Fitting a nanobody to the helices of FliT

One leucine sits in the middle of this site on FliT, a flagellar protein from Gammaproteobacteria. It has acidic side chains on one side and a stretch of mostly hydrophobic helix surface on the other, and the starting nanobody meets it with both aromatic rings and an arginine.

The target sequence is: MQLAKKAELCQKLREKIDLLLESESYDIELVVALNDQLGQLLVQAVDPSEDVEQHALFLQQNLDWLKVSMAKLSKEKDAVAVSMLQVQKGRRAKHSYTQHN

The starting nanobody is: QVQLVESGGGLVQAGDSLRLSCAASGRGSFSFADGWFRQALGKEREFVAVIKRAFGTTYYTDSVKGRFTISRDNAKNTVYLQMNSLKPEDTAVYYCARLVNFLSDDATSAEDYQYWGQGTQVTVSS

This is the structural model for those sequences.
């Protein structure tokens, strides 16, 4: 999948999760499922034709969003926070952009 | 894998009502949307109705709007299509379908759905 398309899908996923989390009583299973889809996109291998630096910026944007989102969650939303943490950990474990750290 | 089984089809007269059921079984991915499609003899399969998991949002094709109602019972893992004021033009094989990939906002296209039932015949006589 091209980076531009992947970034578009990730943005739509983040926006939908943000909207759901604004409700006092949101569908937890739906949010976890959306976050799982986000995680699957983030761990996909880089297309050899893609700019490595642009891919790293794409990943950083999504990881920063996860960090901010987890910081906002209350104890009643612990299942969502655990889901977001697993996505963040999975991408860091599989990512090969160590030269940017 | 998910198996989808439709039931509730049959032969009825114009003006009658029918309720179709689509029971899902087996281990499967989360359902982002469940839909009904139909195919009349000699025609292409067409969208009828969809219910999305997010907010319970529903959409209908124009020809059934106001007559058909889609609903979902999450506890029973079953989707329903209540069909009122049936017309001969509603005669078709009705298929239920399940969307398990979040790749598009458009849940009205058959290509977006990964799982399909075998279909149930609805025949409406004049």
């Amino acid at each position: 999948m091209q980076l531009a398309k992947k970034a578009e899908l990730c943005q739509k996923l983040r926006e939908k999760i943000d909207l759901l989390l604004e409700s006092e009583s949101y569908d937890i299973e739906l949010v976890v499922a959306l976050n799982d889809q986000l995680g699957q996109l983030l761990v996909q291998a880089v297309d050899p034709s893609e700019d490595v630096e642009q891919h790293a910026l794409f990943l950083q944007q999504n990881l920063d969003w996860l960090k901010v989102s987890m910081a906002k969650l209350s104890k009643e939303k612990d299942a969502v926070a655990v889901s977001m943490l697993q996505v963040q950990k999975g991408r860091r474990a599989k990512h090969s952009y160590t030269q940017h750290n | 894998q998910v198996q989808l089984v439709e039931s509730g089809g049959g032969l009825v007269q114009a003006g009658d009502s029918l309720r179709l059921s689509c029971a899902a079984s087996g281990r499967g991915s989360f359902s982002f949307a469940d839909g009904w499609f139909r195919q009349a003899l000699g025609k292409e399969r067409e969208f009828v109705a969809v219910i999305k998991r997010a907010f319970g949002t529903t959409y209908y094709t124009d020809s059934v709007k106001g007559r058909f109602t889609i609903s979902r019972d999450n506890a029973k893992n079953t989707v329903y299509l209540q069909m009122n004021s049936l017309k001969p033009e509603d005669t078709a094989v009705y298929y239920c379908a399940r969307l398990v990939n979040f790749l598009s906002d458009d849940a009205t296209s058959a290509e977006d759905y990964q799982y399909w039932g075998q279909g149930t015949q609805v025949t409406v006589s004049s």

Numbering runs sequentially along each chain and follows no antibody scheme. All structures and binding effects here are computed, and it would take experiments to confirm them.

That central leucine is the target's Leu30. From the binder's CDR1 loop, Phe30 lies against target Glu29, Leu30 and Ala33, while Phe32 covers Leu30, Ala33, Leu34 and Gln37. In CDR2, Arg53 rests on Leu30 and forms salt bridges with Asp27 and Glu29, and Phe55 meets Leu19 and Leu20. In CDR3, Phe102 contacts Lys12, Leu13, Leu34 and Gln37, with a backbone hydrogen bond to Gln37. Each variant adds one mutation to the best design so far, called the reference.

D105A is a probable wash for binding in the prediction. Neither the binder's Asp105, in CDR3, nor the alanine replacing it holds a steady contact with the target. Nearby, binder Val100 gains a backbone hydrogen bond to Gln37 and Leu103 settles against Leu9 and Leu13, while Phe102 loses its packing with Lys12 and Gln37. These shifts may cancel out, and the starting design remains the reference.

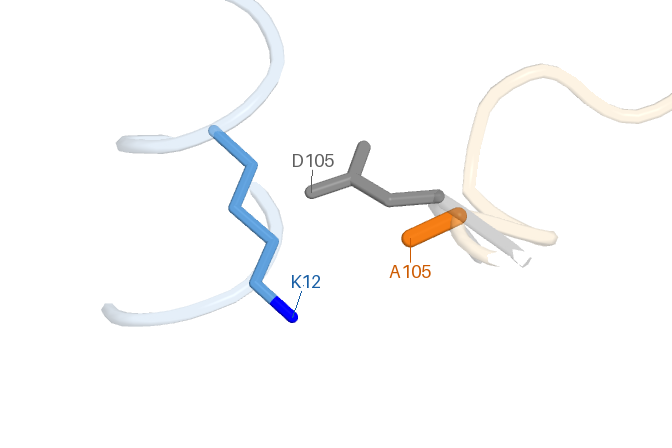
D105A near target Lys12, with the old side chain in gray, the new one in orange and the target's residues in blue. Dashes in these pictures mark polar contacts in a single prediction; the discussion ignores those that don't recur across predictions.

Under R53M, predicted binding is far worse. The binder's arginine pairs with Asp27 and Glu29 while leaning on Leu30, and with methionine the complex cannot be placed reliably. Methionine could supply a greasy surface for the leucine but has no charge to offer the acids, which is a likely part of the loss.

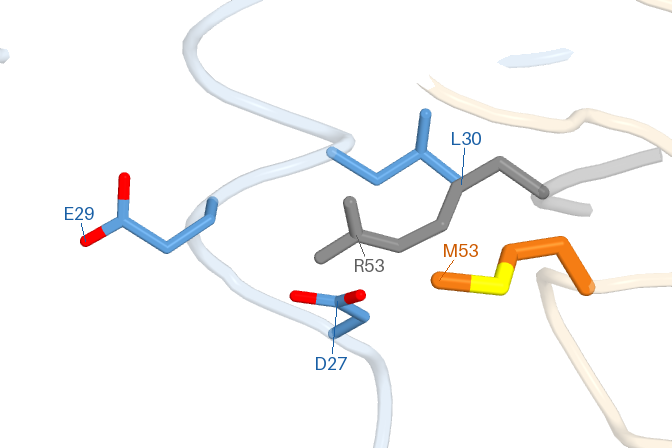
R53M with target Asp27, Glu29 and Leu30.

Computationally, the binder carrying F32Y binds about as well as the reference. The tyrosine keeps Leu30 and Leu34 but gives up Ala33 and Gln37. Binder Arg53 adds packing against Asp27, while Phe102 loses Lys12, Leu34 and its hydrogen bond to Gln37. The ring's hold on the leucines may be what matters most here. The extra hydroxyl brings no net gain, so phenylalanine stays.

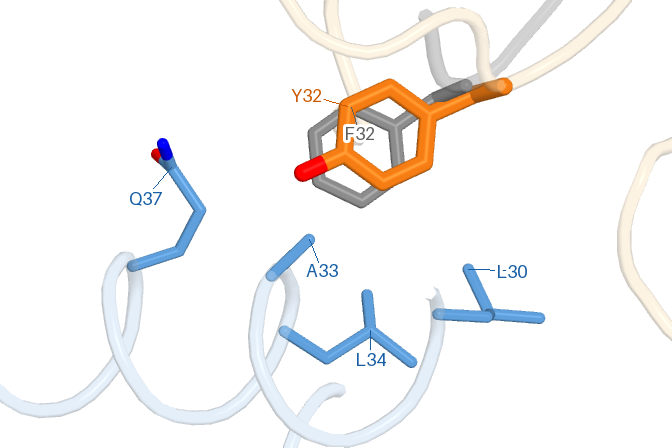
F32Y with target Leu30, Ala33, Leu34 and Gln37.

With R53K, the binder is predicted to hold the target more loosely. Lysine keeps the positive charge, yet no dependable binding geometry emerges. Arginine reaches farther, and its flat guanidinium group can donate hydrogen bonds in several directions, which may be what lets it serve Asp27 and Glu29 together. Charge alone seems insufficient.

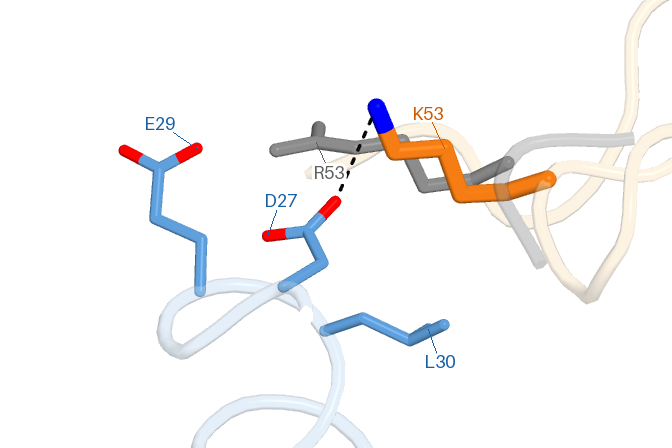
R53K with target Asp27, Glu29 and Leu30.

N101F is predicted to benefit binding. At this CDR3 position, both asparagine and phenylalanine only graze the target's Gln37, so the direct contact explains little. Elsewhere, binder Asp105 gains a salt bridge with Lys16, while Phe32 and Phe102 lose their packing on Gln37 and Phe55 leaves Leu19. The ring may help indirectly, by settling the loop so that the aspartate reaches the lysine. This variant becomes the reference.

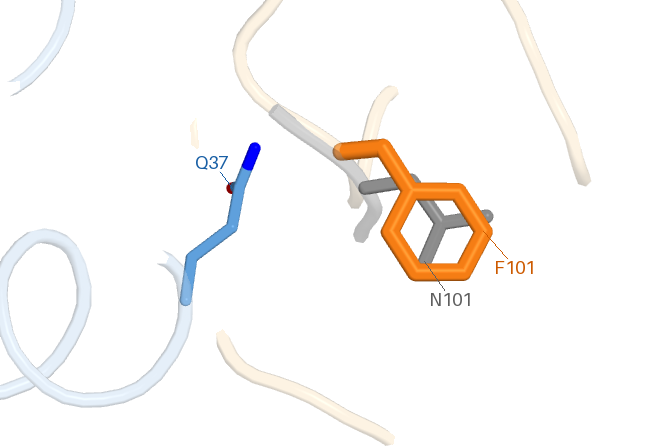
N101F beside target Gln37.

Given V100T, the variant is expected to fall short of the new reference. The binder's valine has no lasting target contact, and threonine, similar in shape but polar, just brushes Gln37. Phe32 regains Gln37 and Phe55 regains Leu19, but the bridge from Asp105 to Lys16 disappears. Valine may help hold CDR3 in the shape that bridge needs, so a residue can matter without touching the target.

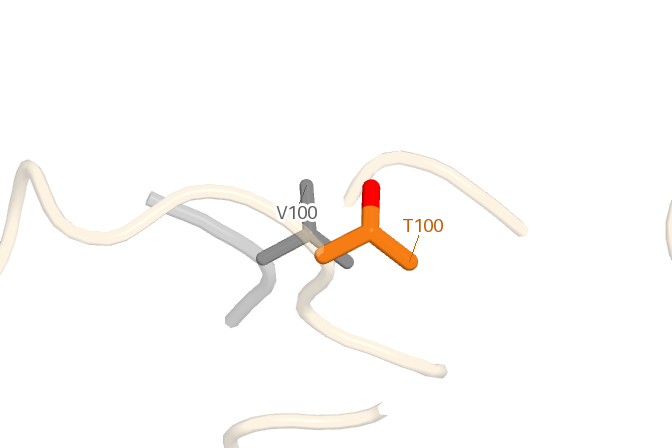
V100T, with no target residue close enough to be drawn.

D105Y comes out of the computation as a probable impairment. Binder Asp105 pairs with Lys16 in the reference, whereas the tyrosine lies against Glu29, Leu30 and Ala33, with the nanobody docked differently. That is the patch binder Phe30 occupies in the reference, so the new contacts reflect another binding arrangement, and one that apparently does not repay the lost charge pair.

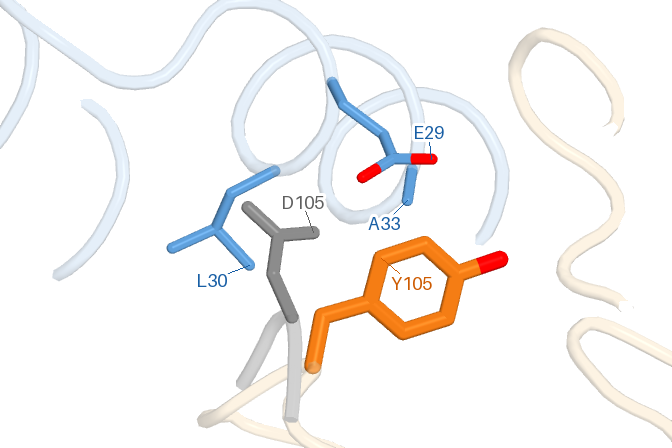
D105Y with target Glu29, Leu30 and Ala33, the old binder laid onto the new pose.

Under D105Q, modelled binding is far worse. Glutamine is polar but neutral, so it cannot reproduce the salt bridge to Lys16, and the binder finds no convincing position on the target. Alanine was tolerated here before that bridge existed. The aspartate seems to have become important once N101F was in place, a reminder that a position's value depends on its neighbors.

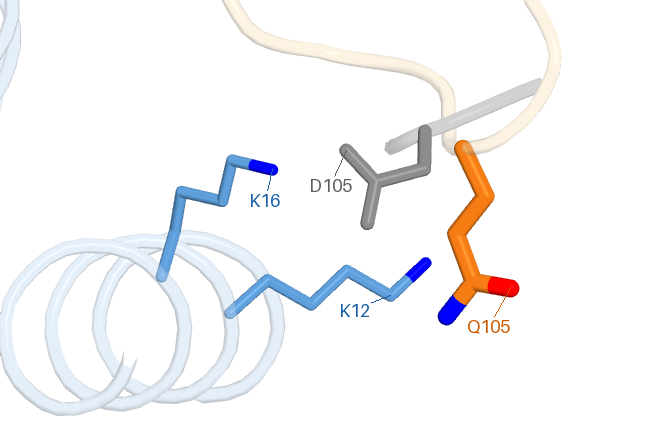
D105Q near target Lys12 and Lys16, the variant laid onto the earlier design's pose.

The binder carrying A54N compares very unfavorably with the reference in predicted binding. Its Ala54, in CDR2, makes only glancing contact with the target's Lys16 and Leu30, and with asparagine the docking becomes uncertain. A larger, polar side chain may crowd this spot or disturb the neighboring Arg53, though the contacts cannot settle which.

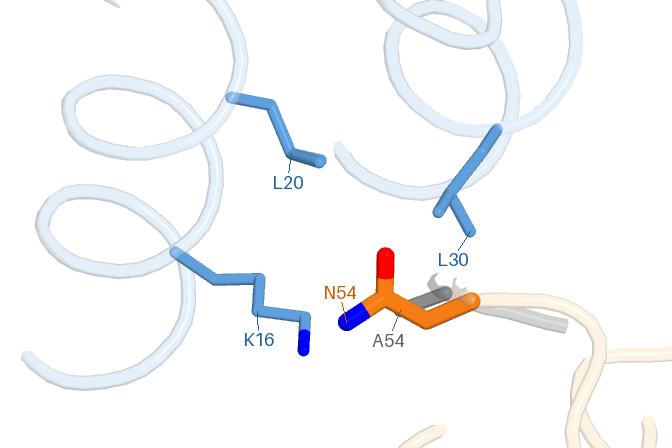
A54N with target Lys16, Leu20 and Leu30.

With R53V, the modelled hold on the target is much looser. Short, branched valine has neither the reach nor the charge to pair with Asp27 and Glu29, and no trustworthy complex results. Both neutral replacements cost more than lysine does, which suggests that charge does part of arginine's job and shape does the rest.

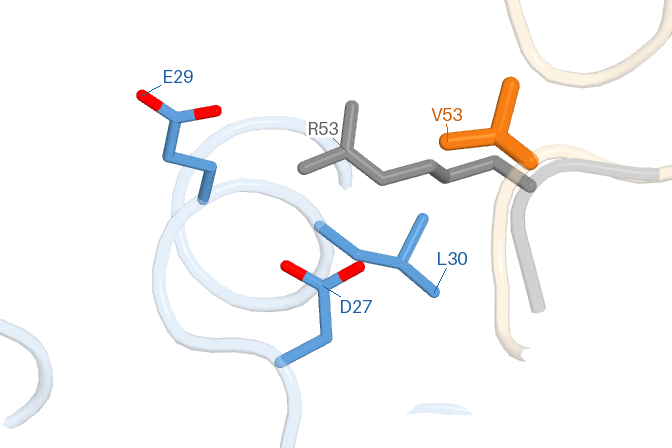
R53V with target Asp27, Glu29 and Leu30, the variant laid onto the earlier design's pose.

F30V is predicted to be detrimental to binding. Valine at this CDR1 position touches the same target residues as phenylalanine: Glu29, Leu30 and Ala33. The difference presumably lies in how well they are covered, since a small branched group offers less surface than a flat ring. Phe30 stays in the reference.

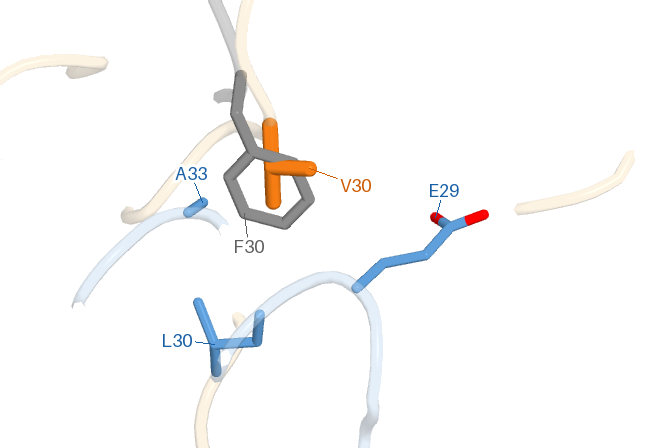
F30V with target Glu29, Leu30 and Ala33.

Given F30L, expected binding falls far short of the reference. Leucine is hydrophobic and closer to phenylalanine in size than valine is, yet it yields no reliable model of the complex. The patch around the target's Ala33 therefore seems to ask for more than greasy bulk. Why leucine fares worse than valine is not clear from the contacts.

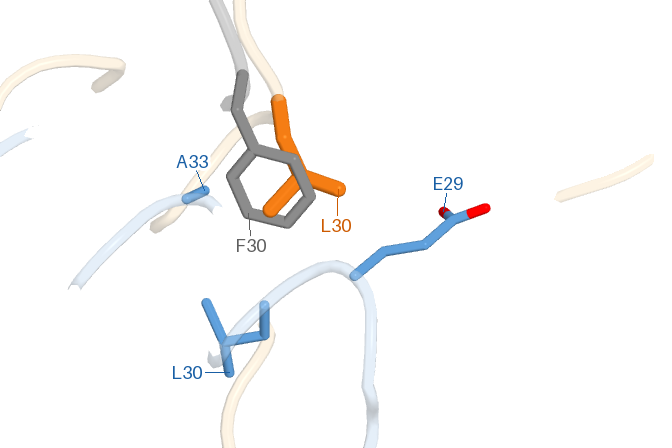
F30L with target Glu29, Leu30 and Ala33.

L103W is a probable setback for predicted binding. The binder's Leu103, in CDR3, only skims Leu9 and Lys12, and tryptophan keeps no steady contact at all. Binder Phe32 recovers Gln37, but Asp105 loses Lys16. The large ring may shift the loop while finding no surface of its own to lie on.

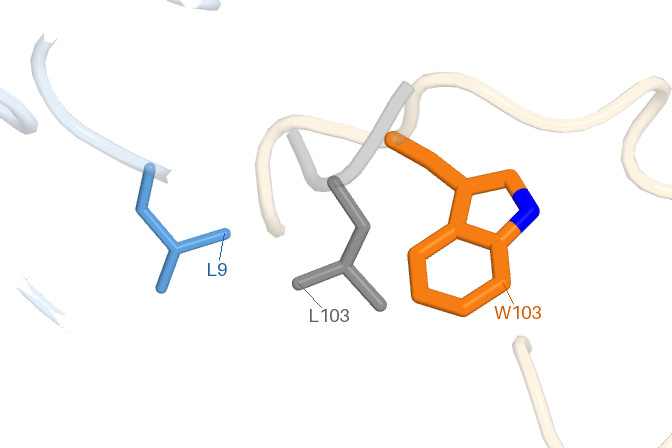
L103W near target Leu9.

Under F30W, computed binding is far worse. Tryptophan keeps the aromatic character that binder Phe30 brings to Glu29, Leu30 and Ala33, but the complex no longer takes a well-defined form. Its fused rings may be too broad for the space, so being aromatic is apparently not enough either.

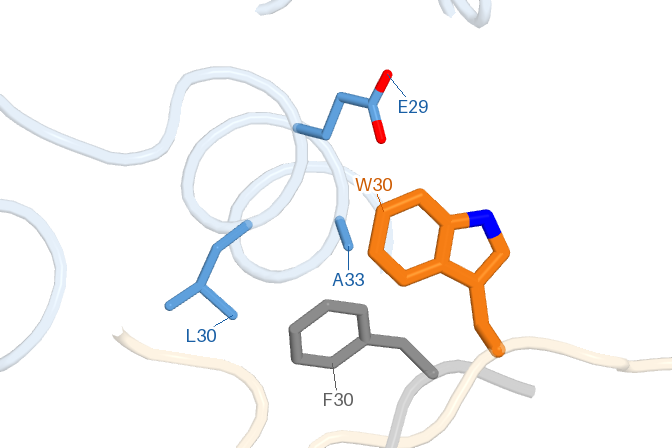
F30W with target Glu29, Leu30 and Ala33.

Computationally, the binder carrying L103F binds less well than the reference. Like tryptophan, phenylalanine gives up the light touch on Leu9 and Lys12, and the same exchange follows: binder Phe32 gains Gln37 while Asp105 parts from Lys16. The repeated pattern suggests that bulky rings here pull CDR3 out of its favorable arrangement.

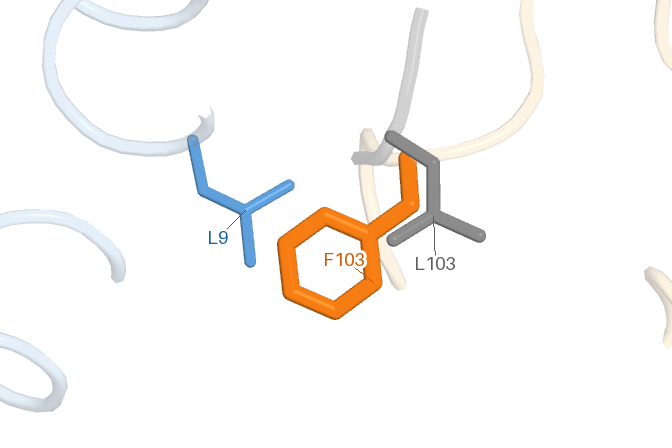
L103F near target Leu9.

With F30A, the binder is predicted to grip the target far more loosely. Only a methyl group remains to cover Glu29, Leu30 and Ala33, and the binder's placement becomes unreliable. With smaller, aliphatic and larger replacements all faring worse, phenylalanine's particular shape looks like the best match for this patch.

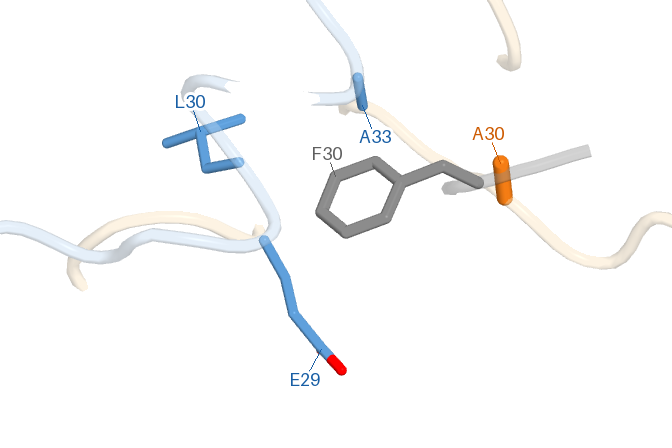
F30A with target Glu29, Leu30 and Ala33, the variant laid onto the earlier design's pose.

L103T is predicted to be beneficial for binding. Where the binder's leucine just skims Leu9 and Lys12, threonine sits properly against Leu9, and contacts elsewhere are unchanged. A compact side chain with a methyl group plausibly lets the loop approach the helix without strain, which also fits the poorer showing of the aromatic rings. L103T joins N101F in the reference.

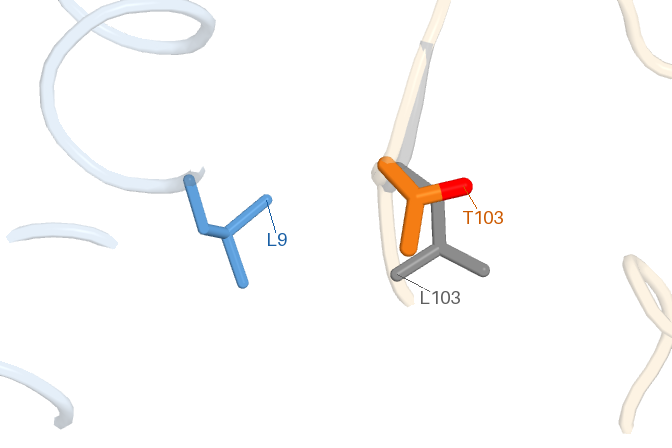
L103T beside target Leu9.

Given F102W, the variant is expected to surpass the reference. The binder's Phe102 at this stage lies against Lys12, Leu13, Lys16 and Leu34, with its backbone hydrogen bonded to Gln37. Tryptophan keeps all of this and extends to Leu9, while binder Arg53 adds packing on Glu29. The leucines and the hydrocarbon stems of the lysines appear to form a surface wide enough for the larger ring. The mutation is kept.

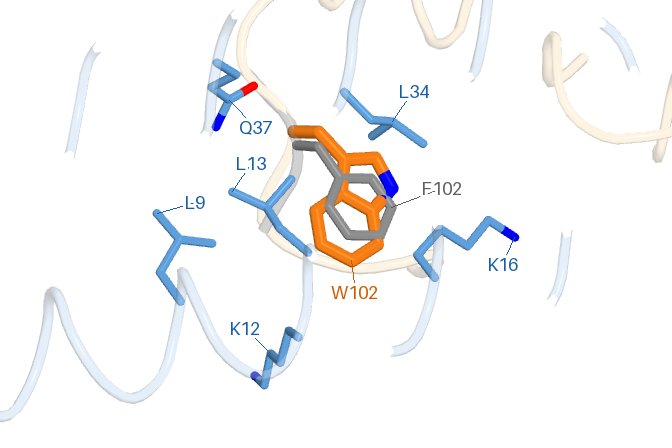
F102W with target Leu9, Lys12, Leu13, Lys16, Leu34 and Gln37.

The best design overall carries N101F, F102W and L103T, side by side in CDR3. It is predicted to bind far better than the starting nanobody, with a confidently modelled interface in which Phe101 now also rests against the target's Leu9 and Gln37.

Its sequence is: QVQLVESGGGLVQAGDSLRLSCAASGRGSFSFADGWFRQALGKEREFVAVIKRAFGTTYYTDSVKGRFTISRDNAKNTVYLQMNSLKPEDTAVYYCARLVFWTSDDATSAEDYQYWGQGTQVTVSS

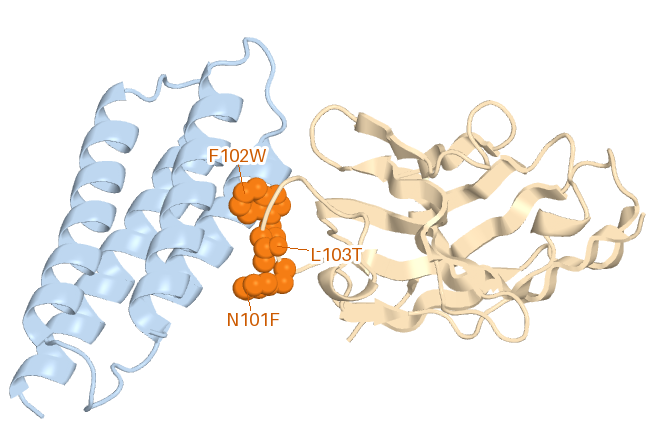
The whole final complex, with the target in pale blue, the binder in pale orange and the side chains that differ from the start as orange spheres.

For this face of FliT, the predictions favor aromatic rings on the hydrophobic helix surfaces, flanked by matched charges. Binder position 30 prefers phenylalanine over the target's Leu30 and Ala33, position 32 accepts phenylalanine or tyrosine, and position 102 does best with tryptophan spanning Leu9, Leu13 and Leu34. Arginine at 53 answers the target's Asp27 and Glu29, and aspartate at 105 answers Lys16. Around them, the models favor valine at 100, phenylalanine at 101, a compact threonine at 103 and a small alanine at 54. They argue against replacing Phe30 or Arg53 even with close relatives, adding polar groups at 54 or 100, putting large rings at 103, or removing the charge at 105 once it pairs with Lys16.